The binder covers a mostly helical surface on the C-terminal domain of glutathione S-transferase omega-like 3 from Saccharomyces cerevisiae, where aromatic and aliphatic side chains lie among charged ones, many of them basic.

Target sequence: PRSLEAQITEFNSWVYDKINNGVYKAGFAECAEVYEREVTSLFQYLDKLENLLDKKYTDLEAEYGKNNKDKILDRYFAIGDTLTEADVRLYPTIVRFDVVYHQHFKCNLATIRDDYSRIHTWLKNIYWRHEAFQRTTDFTHIKLGYTRSQPRV

Starting sequence of the 71-residue minibinder: GKEDRKLGGKTLAEAISELRRVAREHPEYREQALIQAKFLEDLQEEDDEAIVAYALKNMKPSVMEVVAALN

A model of the two together, with the target as the first chain:
């Protein structure tokens, strides 16, 4: 049995190489052969992530009952049953995937919203329930900084 | 119903429409506005009312300030 820290380290390693960087490897590919290889690899690893999260979700359903969605989502994280570095490092790529990487980087074989239901549930759970992630994607944070630095009469 | 869900006095449909207008009219905010619009669309489709209530409470300050500041 591997420690939680070891599991997070292994997870972060392939997420970094294959997902976080995978979108850039596909998006900046210099020829069709490299693009096809890198976009295929990216989606193979999104499939791997989906399968990992599917197992986590179904194990939680078995523990808490499929109708107890609130308790399931309280423990639904990439590694372990609380928020960890695994979620923190995964989030920036997934939150941008459908808006940025699918459209502008030609990472276009599938979308998170339509084709990866467990990843999509994980993303919604992080955004909706954990205020800190709302702030990192928060449009109003930039606006508030502008307003507060220019006081008016 | 799902169409009755509100964020600060606006329906989710109204908020989504305003965020999409921001994305069209203000390229410097396009990414953030579209990301927020997608989360509201997802919330509009969510079946669990307790989850919806929690999300609407949590999202209110950030989304409402964007909509108000740019109108």
């Amino acid at each position: 049995p591997r420690s939680l820290e070891a599991q997070i380290t292994e997870f972060n390693s392939w997420v970094y190489d294959k997902i976080n960087n995978g979108v850039y490897k596909a998006g900046f590919a210099e020829c069709a052969e490299v693009y096809e290889r890198e976009v295929t690899s990216l989606f193979q690893y999104l499939d791997k992530l989906e399968n990992l999260l599917d197992k986590k979700y179904t194990d939680l359903e078995a523990e808490y009952g499929k109708n107890n969605k609130d308790k399931i989502l309280d423990r639904y994280f990439a590694i372990g049953d609380t928020l960890t570095e695994a979620d923190v490092r995964l989030y920036p790529t997934i939150v941008r995937f459908d808006v940025v990487y699918h459209q502008h980087f030609k990472c276009n074989l599938a979308t998170i919203r339509d084709d990866y239901s467990r990843i999509h549930t994980w993303l919604k759970n992080i955004y909706w329930r954990h205020e800190a992630f709302q702030r990192t994607t928060d449009f109003t944070h930039i606006k508030l900084g502008y307003t507060r630095s220019q006081p008016r009469v | 119903g799902k169409e009755d869900r509100k964020l600060g006095g606006k329906t989710l449909a109204e908020a989504i429409s305003e965020l999409r207008r921001v994305a069209r009219e203000h390229p410097e905010y396009r990414e953030q506005a579209l990301i927020q619009a997608k989360f509201l669309e997802d919330l509009q489709e969510e079946d669990d009312e307790a989850i919806v209530a929690y999300a609407l409470k949590n999202m209110k300050p950030s989304v409402m300030e964007v909509v108000a500041a740019l109108n």

All structures and binding outcomes here come from a computer model's assessment of the interface, not from experiment. Each variant is made from, and compared with, the best design so far, called the template. Substitutions are always in the binder.

Q36, on the binder's second helix, only grazes target Y127, T137, D138 and F139. What does Q36->A do?

It is predicted to impair binding severely, and the model finds no reliable placement for the binder. Glutamine may help fill the interface or support the binder's fold, though its light contacts do not explain so large a loss.

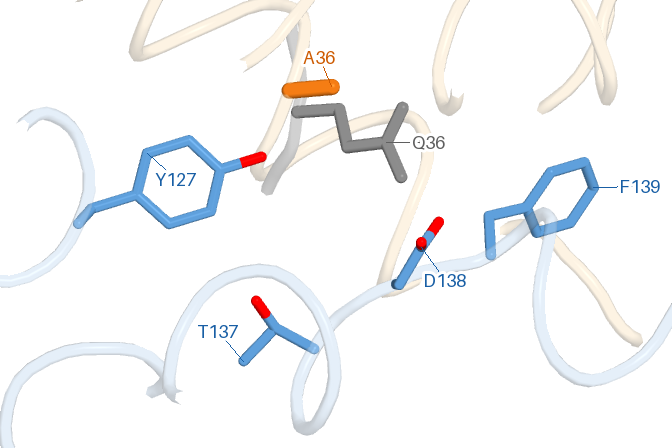
Q36->A is laid onto the template's pose, with the old side chain in gray, the new one in orange and target Y127, T137, D138 and F139 in blue. Throughout, dashed lines are the polar contacts of just the one model drawn; the text counts only contacts that most of the models share.

Binder Y29 rests against target F139, D48 brushes target K69, and S62 skims target D138 and T140. How does Y29->H + D48->L + S62->E fare?

This variant is a much poorer predicted binder, with no dependable bound arrangement. A smaller ring, a greasy loop residue or an acid near target D138 could each be responsible.

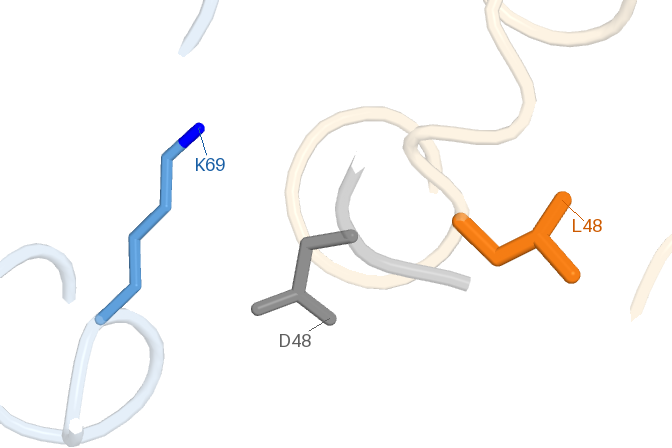
D48->L is superimposed on the template's pose beside target K69.

Binder Q36 and S62 both lightly touch the target around D138, while E65, on the third helix, has no lasting contact. What follows from Q36->Y + S62->Q + E65->L?

The modelled interaction gets far weaker, and the binder's position becomes uncertain. Tyrosine may be too bulky at position 36, but its effect cannot be separated from the others.

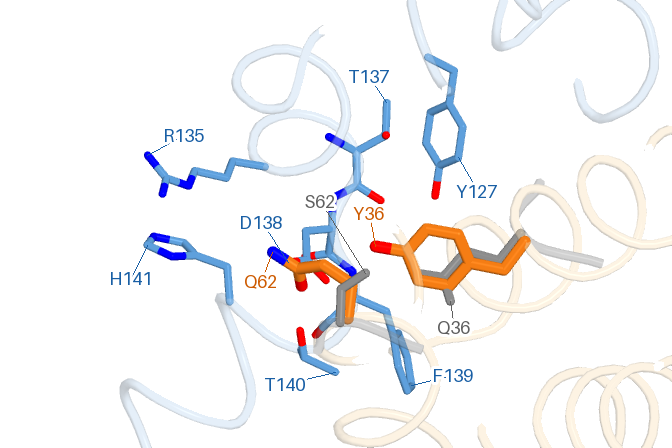
Q36->Y + S62->Q is overlaid on the template's pose near target Y127, R135 and T137 through H141.

D48 sits in a binder loop, at the fringe of target K69. What happens with D48->Q alone?

The variant is far less likely to bind, by the model, which cannot place it with confidence. The acid may matter for attraction to the lysine or for the shape of the loop, since the direct contact is too faint to account for the result.

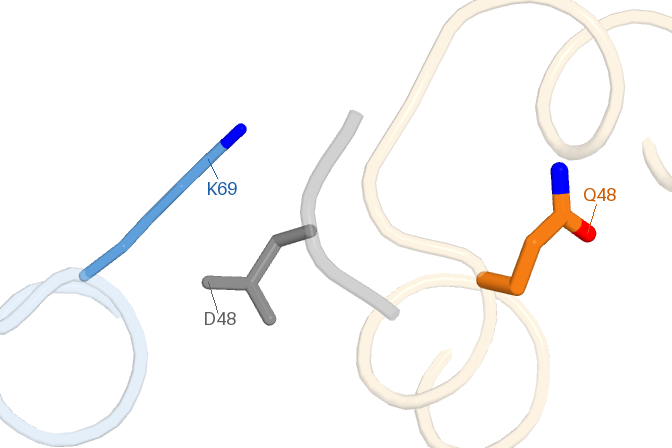
D48->Q is laid onto the template's pose next to target K69.

D42, on the second helix, forms a salt bridge with target R113, hydrogen-bonds to target H120 and lies against target K124 and W128. What is the effect of D42->A?

Predicted binding is greatly impaired, and no clear complex emerges. Alanine can supply neither the charge pair nor the side-chain hydrogen bond, which probably explains the loss.

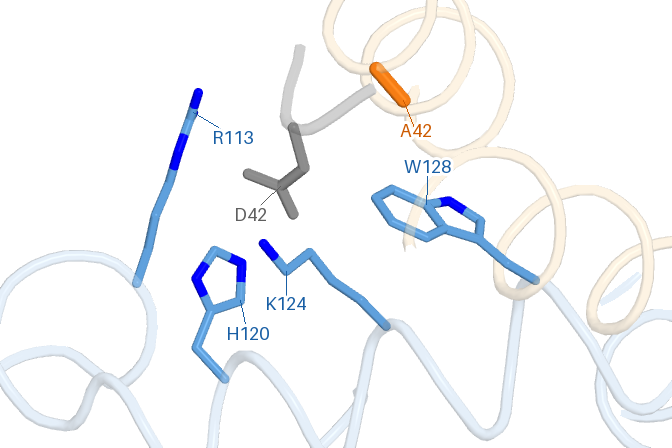
D42->A is superimposed on the template's pose among target R113, H120, K124 and W128.

Y29, early in the second helix, leans on target F139. How does Y29->F compare?

It is a poorer predicted binder. Phenylalanine still meets target F139, so the missing hydroxyl appears to contribute something, although the contacts do not show what.

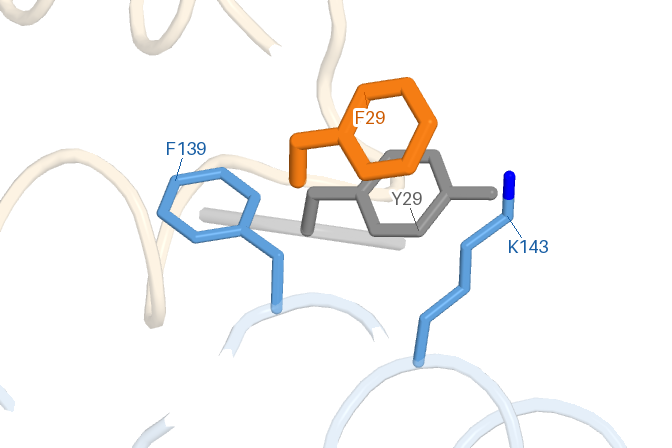
Y29->F is shown with target F139 and K143.

E46, in the loop after the second helix, makes a salt bridge with target K69. What comes of E46->F?

The modelled interaction gets much weaker, leaving no trustworthy pose. The likely cost is the lost charge pair, perhaps compounded by exposing a hydrophobic ring to water.

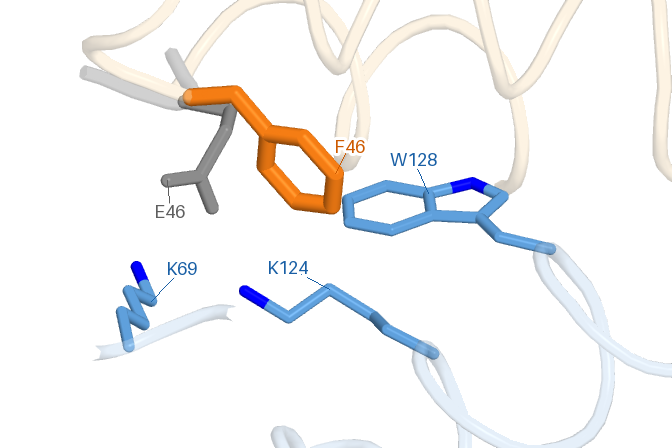
E46->F is overlaid on the template's pose near target K69, K124 and W128.

Binder I35 nestles against target V99, N58 hydrogen-bonds to the backbone of target W128, and E65 has no regular partner. What does I35->A + N58->S + E65->L do?

It makes a far poorer predicted binder that the model cannot dock convincingly, so the starting design remains the template. Shortening positions 35 and 58 may sacrifice both hydrophobic contact and the hydrogen bond, but no single substitution can be blamed.

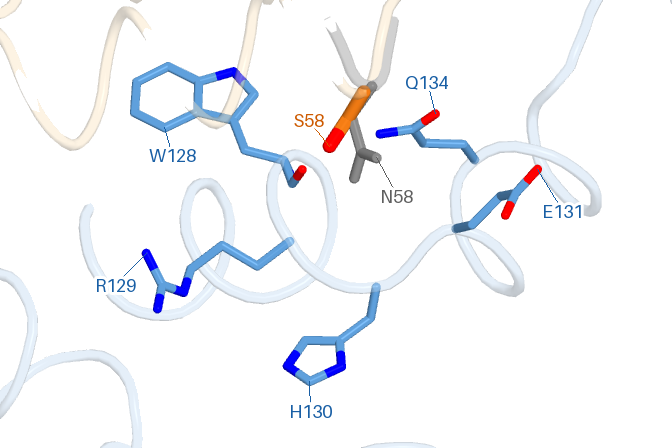
N58->S is laid onto the template's pose by target W128, R129, H130, E131 and Q134.

On the third helix, I51 touches target K69, L73 and W128, Y54 lies along target R129, and E65 makes no persistent contact. How does I51->M + Y54->E + E65->R fare?

It is a much better predicted binder and becomes the template. M51 contacts target W128 and R129, E54 keeps the contact with target R129 and adds a salt bridge to it, and R65 stays unengaged. Elsewhere, binder E31, F39 and E46 settle against target R96, K124 and W128, respectively. The new charge pair and the flexible methionine plausibly improve the fit, though the credit belongs to the three substitutions together.

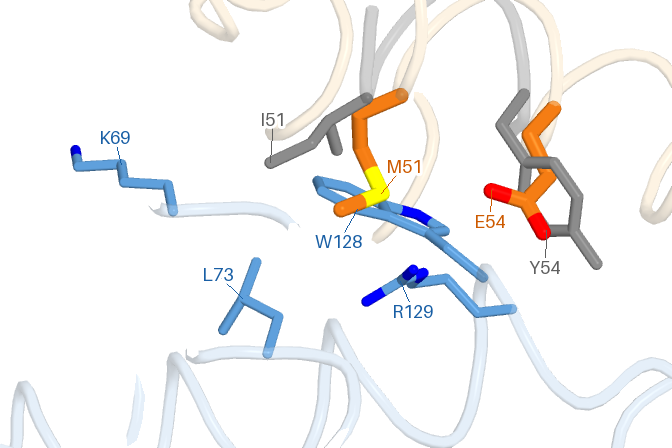
I51->M + Y54->E is shown with target K69, L73, W128 and R129.

In this template, binder D42 still bonds with target R113 and H120 and abuts target K124 and W128. What does D42->W bring?

It is predicted to impair binding sharply. Tryptophan touches the same residues and target L123, but makes neither polar bond. Binder E45 and E46 gain salt bridges to target R113 and K124, respectively, while binder K38 loses contact with target D98. Bulk and new charge pairs nearby apparently cannot replace the aspartate.

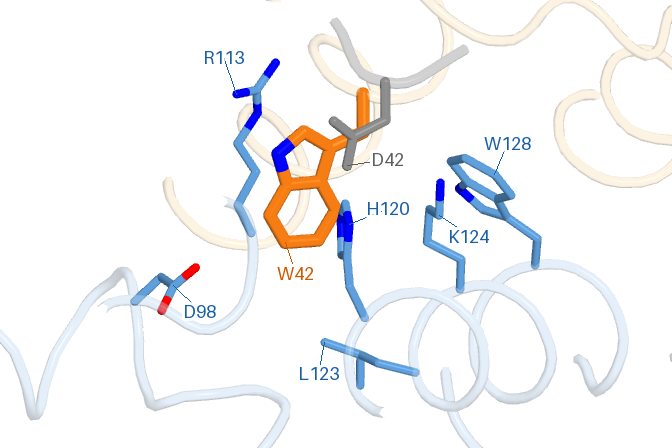
D42->W appears among target D98, R113, H120, L123, K124 and W128.

K38, on the second helix, lies against target D98, V99 and R113, close to that arginine's positive charge. What happens with K38->Y?

The modelled interaction gets stronger, and the substitution joins the template. Y38 keeps those neighbours, hydrogen-bonds to target D98 and makes a backbone hydrogen bond with target R113. Binder I35 also reaches target Y127. Tyrosine probably helps by removing repulsion between like charges while offering a broad ring and a polar tip.

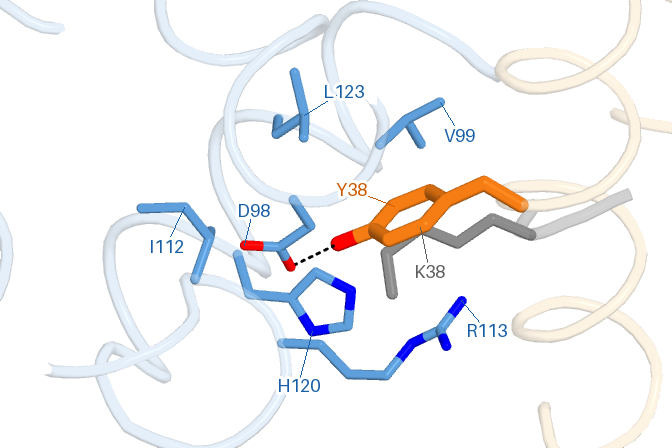
K38->Y is shown with target D98, V99, I112, R113, H120 and L123.

E28, near the start of the second helix, has no consistent contact with the target. What is the effect of E28->F?

Predicted binding is about the same, so the template is kept. The new ring reaches target F139, but this contact seems to add little.

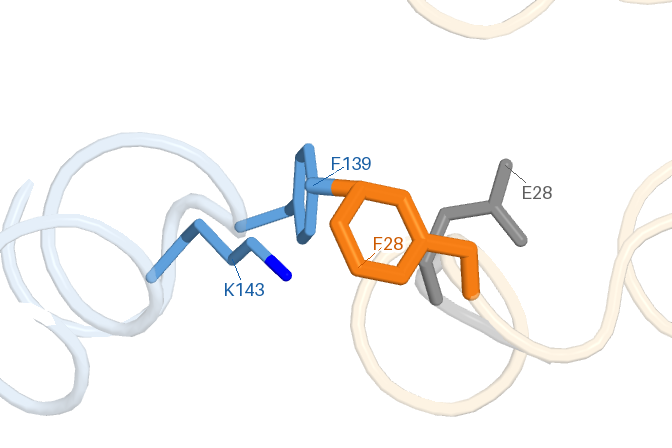
E28->F appears beside target F139 and K143.

Binder E46 now pairs with target K69 and also rests on target W128. How does E46->D compare?

The variant is less likely to bind, by the model. D46 loses the salt bridge and only brushes target K124 and W128. Binder I35 also parts from target Y127, and binder E54 from target R129. Aspartate has the same charge but is one methylene shorter, which suggests that reach matters here.

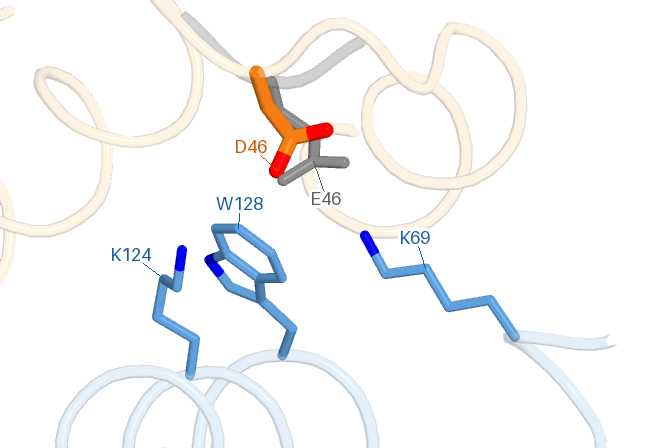
E46->D is shown near target K69, K124 and W128.

Binder D42 retains its salt bridge to target R113 and its hydrogen bond to target H120. What follows from D42->H?

The result is a poorer predicted binder. Histidine touches target R113, H120 and W128 and preserves the hydrogen bond, but the salt bridge is gone, which is the likely cause. Binder Y38 also loses its backbone hydrogen bond with target R113, and binder E46 leaves target W128.

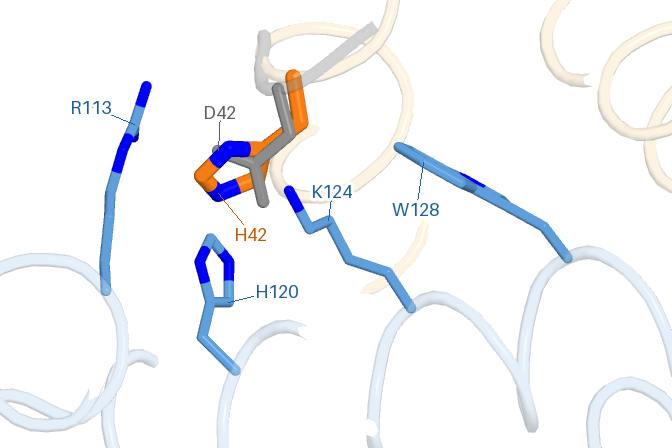
D42->H appears with target R113, H120, K124 and W128.

What does D42->F do in place of the same aspartate, bonded to target R113 and H120?

The modelled interaction gets far weaker. Phenylalanine meets target R113, H120 and W128 without polar bonds. Binder Q32 lets go of target D138, and the backbone hydrogen bond between binder Y38 and target R113 disappears. Alanine, tryptophan, histidine and phenylalanine all lack the negative charge, and histidine may cost least because it still hydrogen-bonds to target H120.

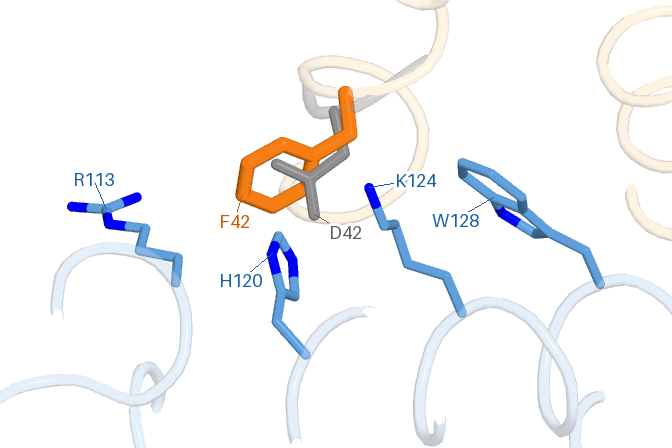
D42->F is shown among target R113, H120, K124 and W128.

Q32, on the second helix, touches and hydrogen-bonds to target D138. What comes of Q32->R?

The variant is about equally likely to bind, by the model, and is not carried forward. Arginine stays against target D138 and trades the hydrogen bond for a salt bridge, apparently an even exchange.

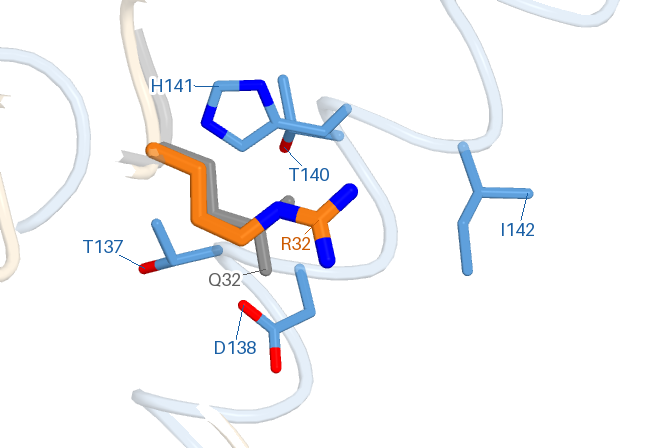
Q32->R appears near target T137, D138, T140, H141 and I142.

Along the second helix, E28 has no fixed partner, E31 salt-bridges to target R96 and touches target V100, and L43 leans on target W128. How does E28->V + E31->Y + L43->M fare?

It is predicted to impair binding. V28 reaches target Y146, Y31 lies against target V100 and H141, and M43 stays on target W128. Binder E46 gains a salt bridge to target K124, while binder M51 slips off target R129. Losing the charge pair with target R96 is a plausible cause, but this variant does not isolate it.

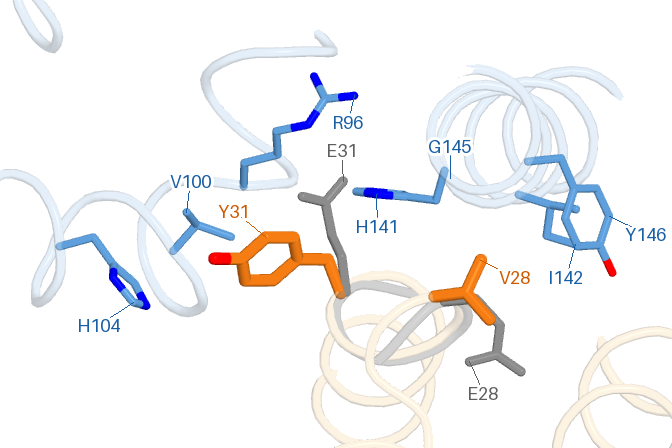
E28->V + E31->Y is shown with target residues including R96, V100, H141 and Y146.

H26 lies in a binder loop without sustained target contact. What happens with H26->F?

The modelled interaction is essentially unchanged, and the template stands. Phenylalanine also fails to engage the target, presumably because this position lies too far away.

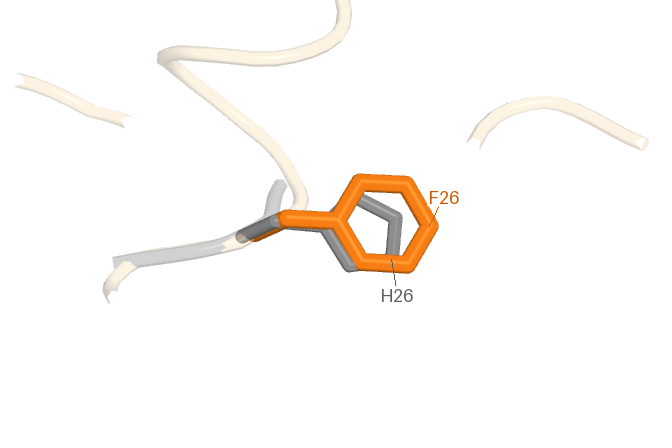
H26->F is shown with no target residue close enough to draw.

The best design overall carries K38->Y + I51->M + Y54->E + E65->R. It is a far better predicted binder than the starting design, and its interface is modelled with confidence.

Final sequence: GKEDRKLGGKTLAEAISELRRVAREHPEYREQALIQAYFLEDLQEEDDEAMVAEALKNMKPSVMRVVAALN

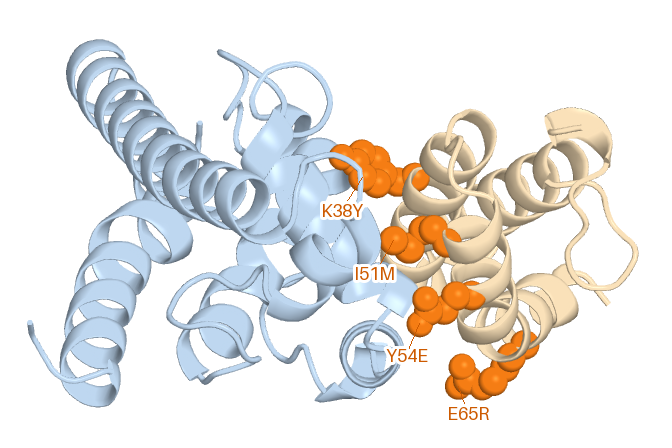
The final complex has the target in pale blue, the binder in pale orange and the side chains that differ from the start as orange spheres.

The predictions favor a binder with a hydrophobic centre bordered by well-placed acids. In the centre, binder L34 and I35 cover target V99, binder F39 sits among target V95, L123, Y127 and W128, and binder L43, M51, A55 and M59 gather around those two aromatic residues. Their roles are inferred from the structure, since none was changed alone.

At the border, the clearest preferences are aspartate at binder position 42 for target R113 and H120, glutamate at 46 to reach target K69, and tyrosine over lysine at 38, beside target D98 and R113. Glutamates at 31 and 54 complement target R96 and R129, though that evidence comes from combined substitutions. Polar binder residues add hydrogen bonds, Q32 and S62 to target D138 and N58 to the backbone of target W128.

The predictions disfavor exchanging the acids at binder positions 42 and 46 for rings, or shortening either one. They also favor keeping binder Y29, Q36 and D48 despite their modest contacts, and show no gain from phenylalanine at 26 or 28 or from arginine at 32.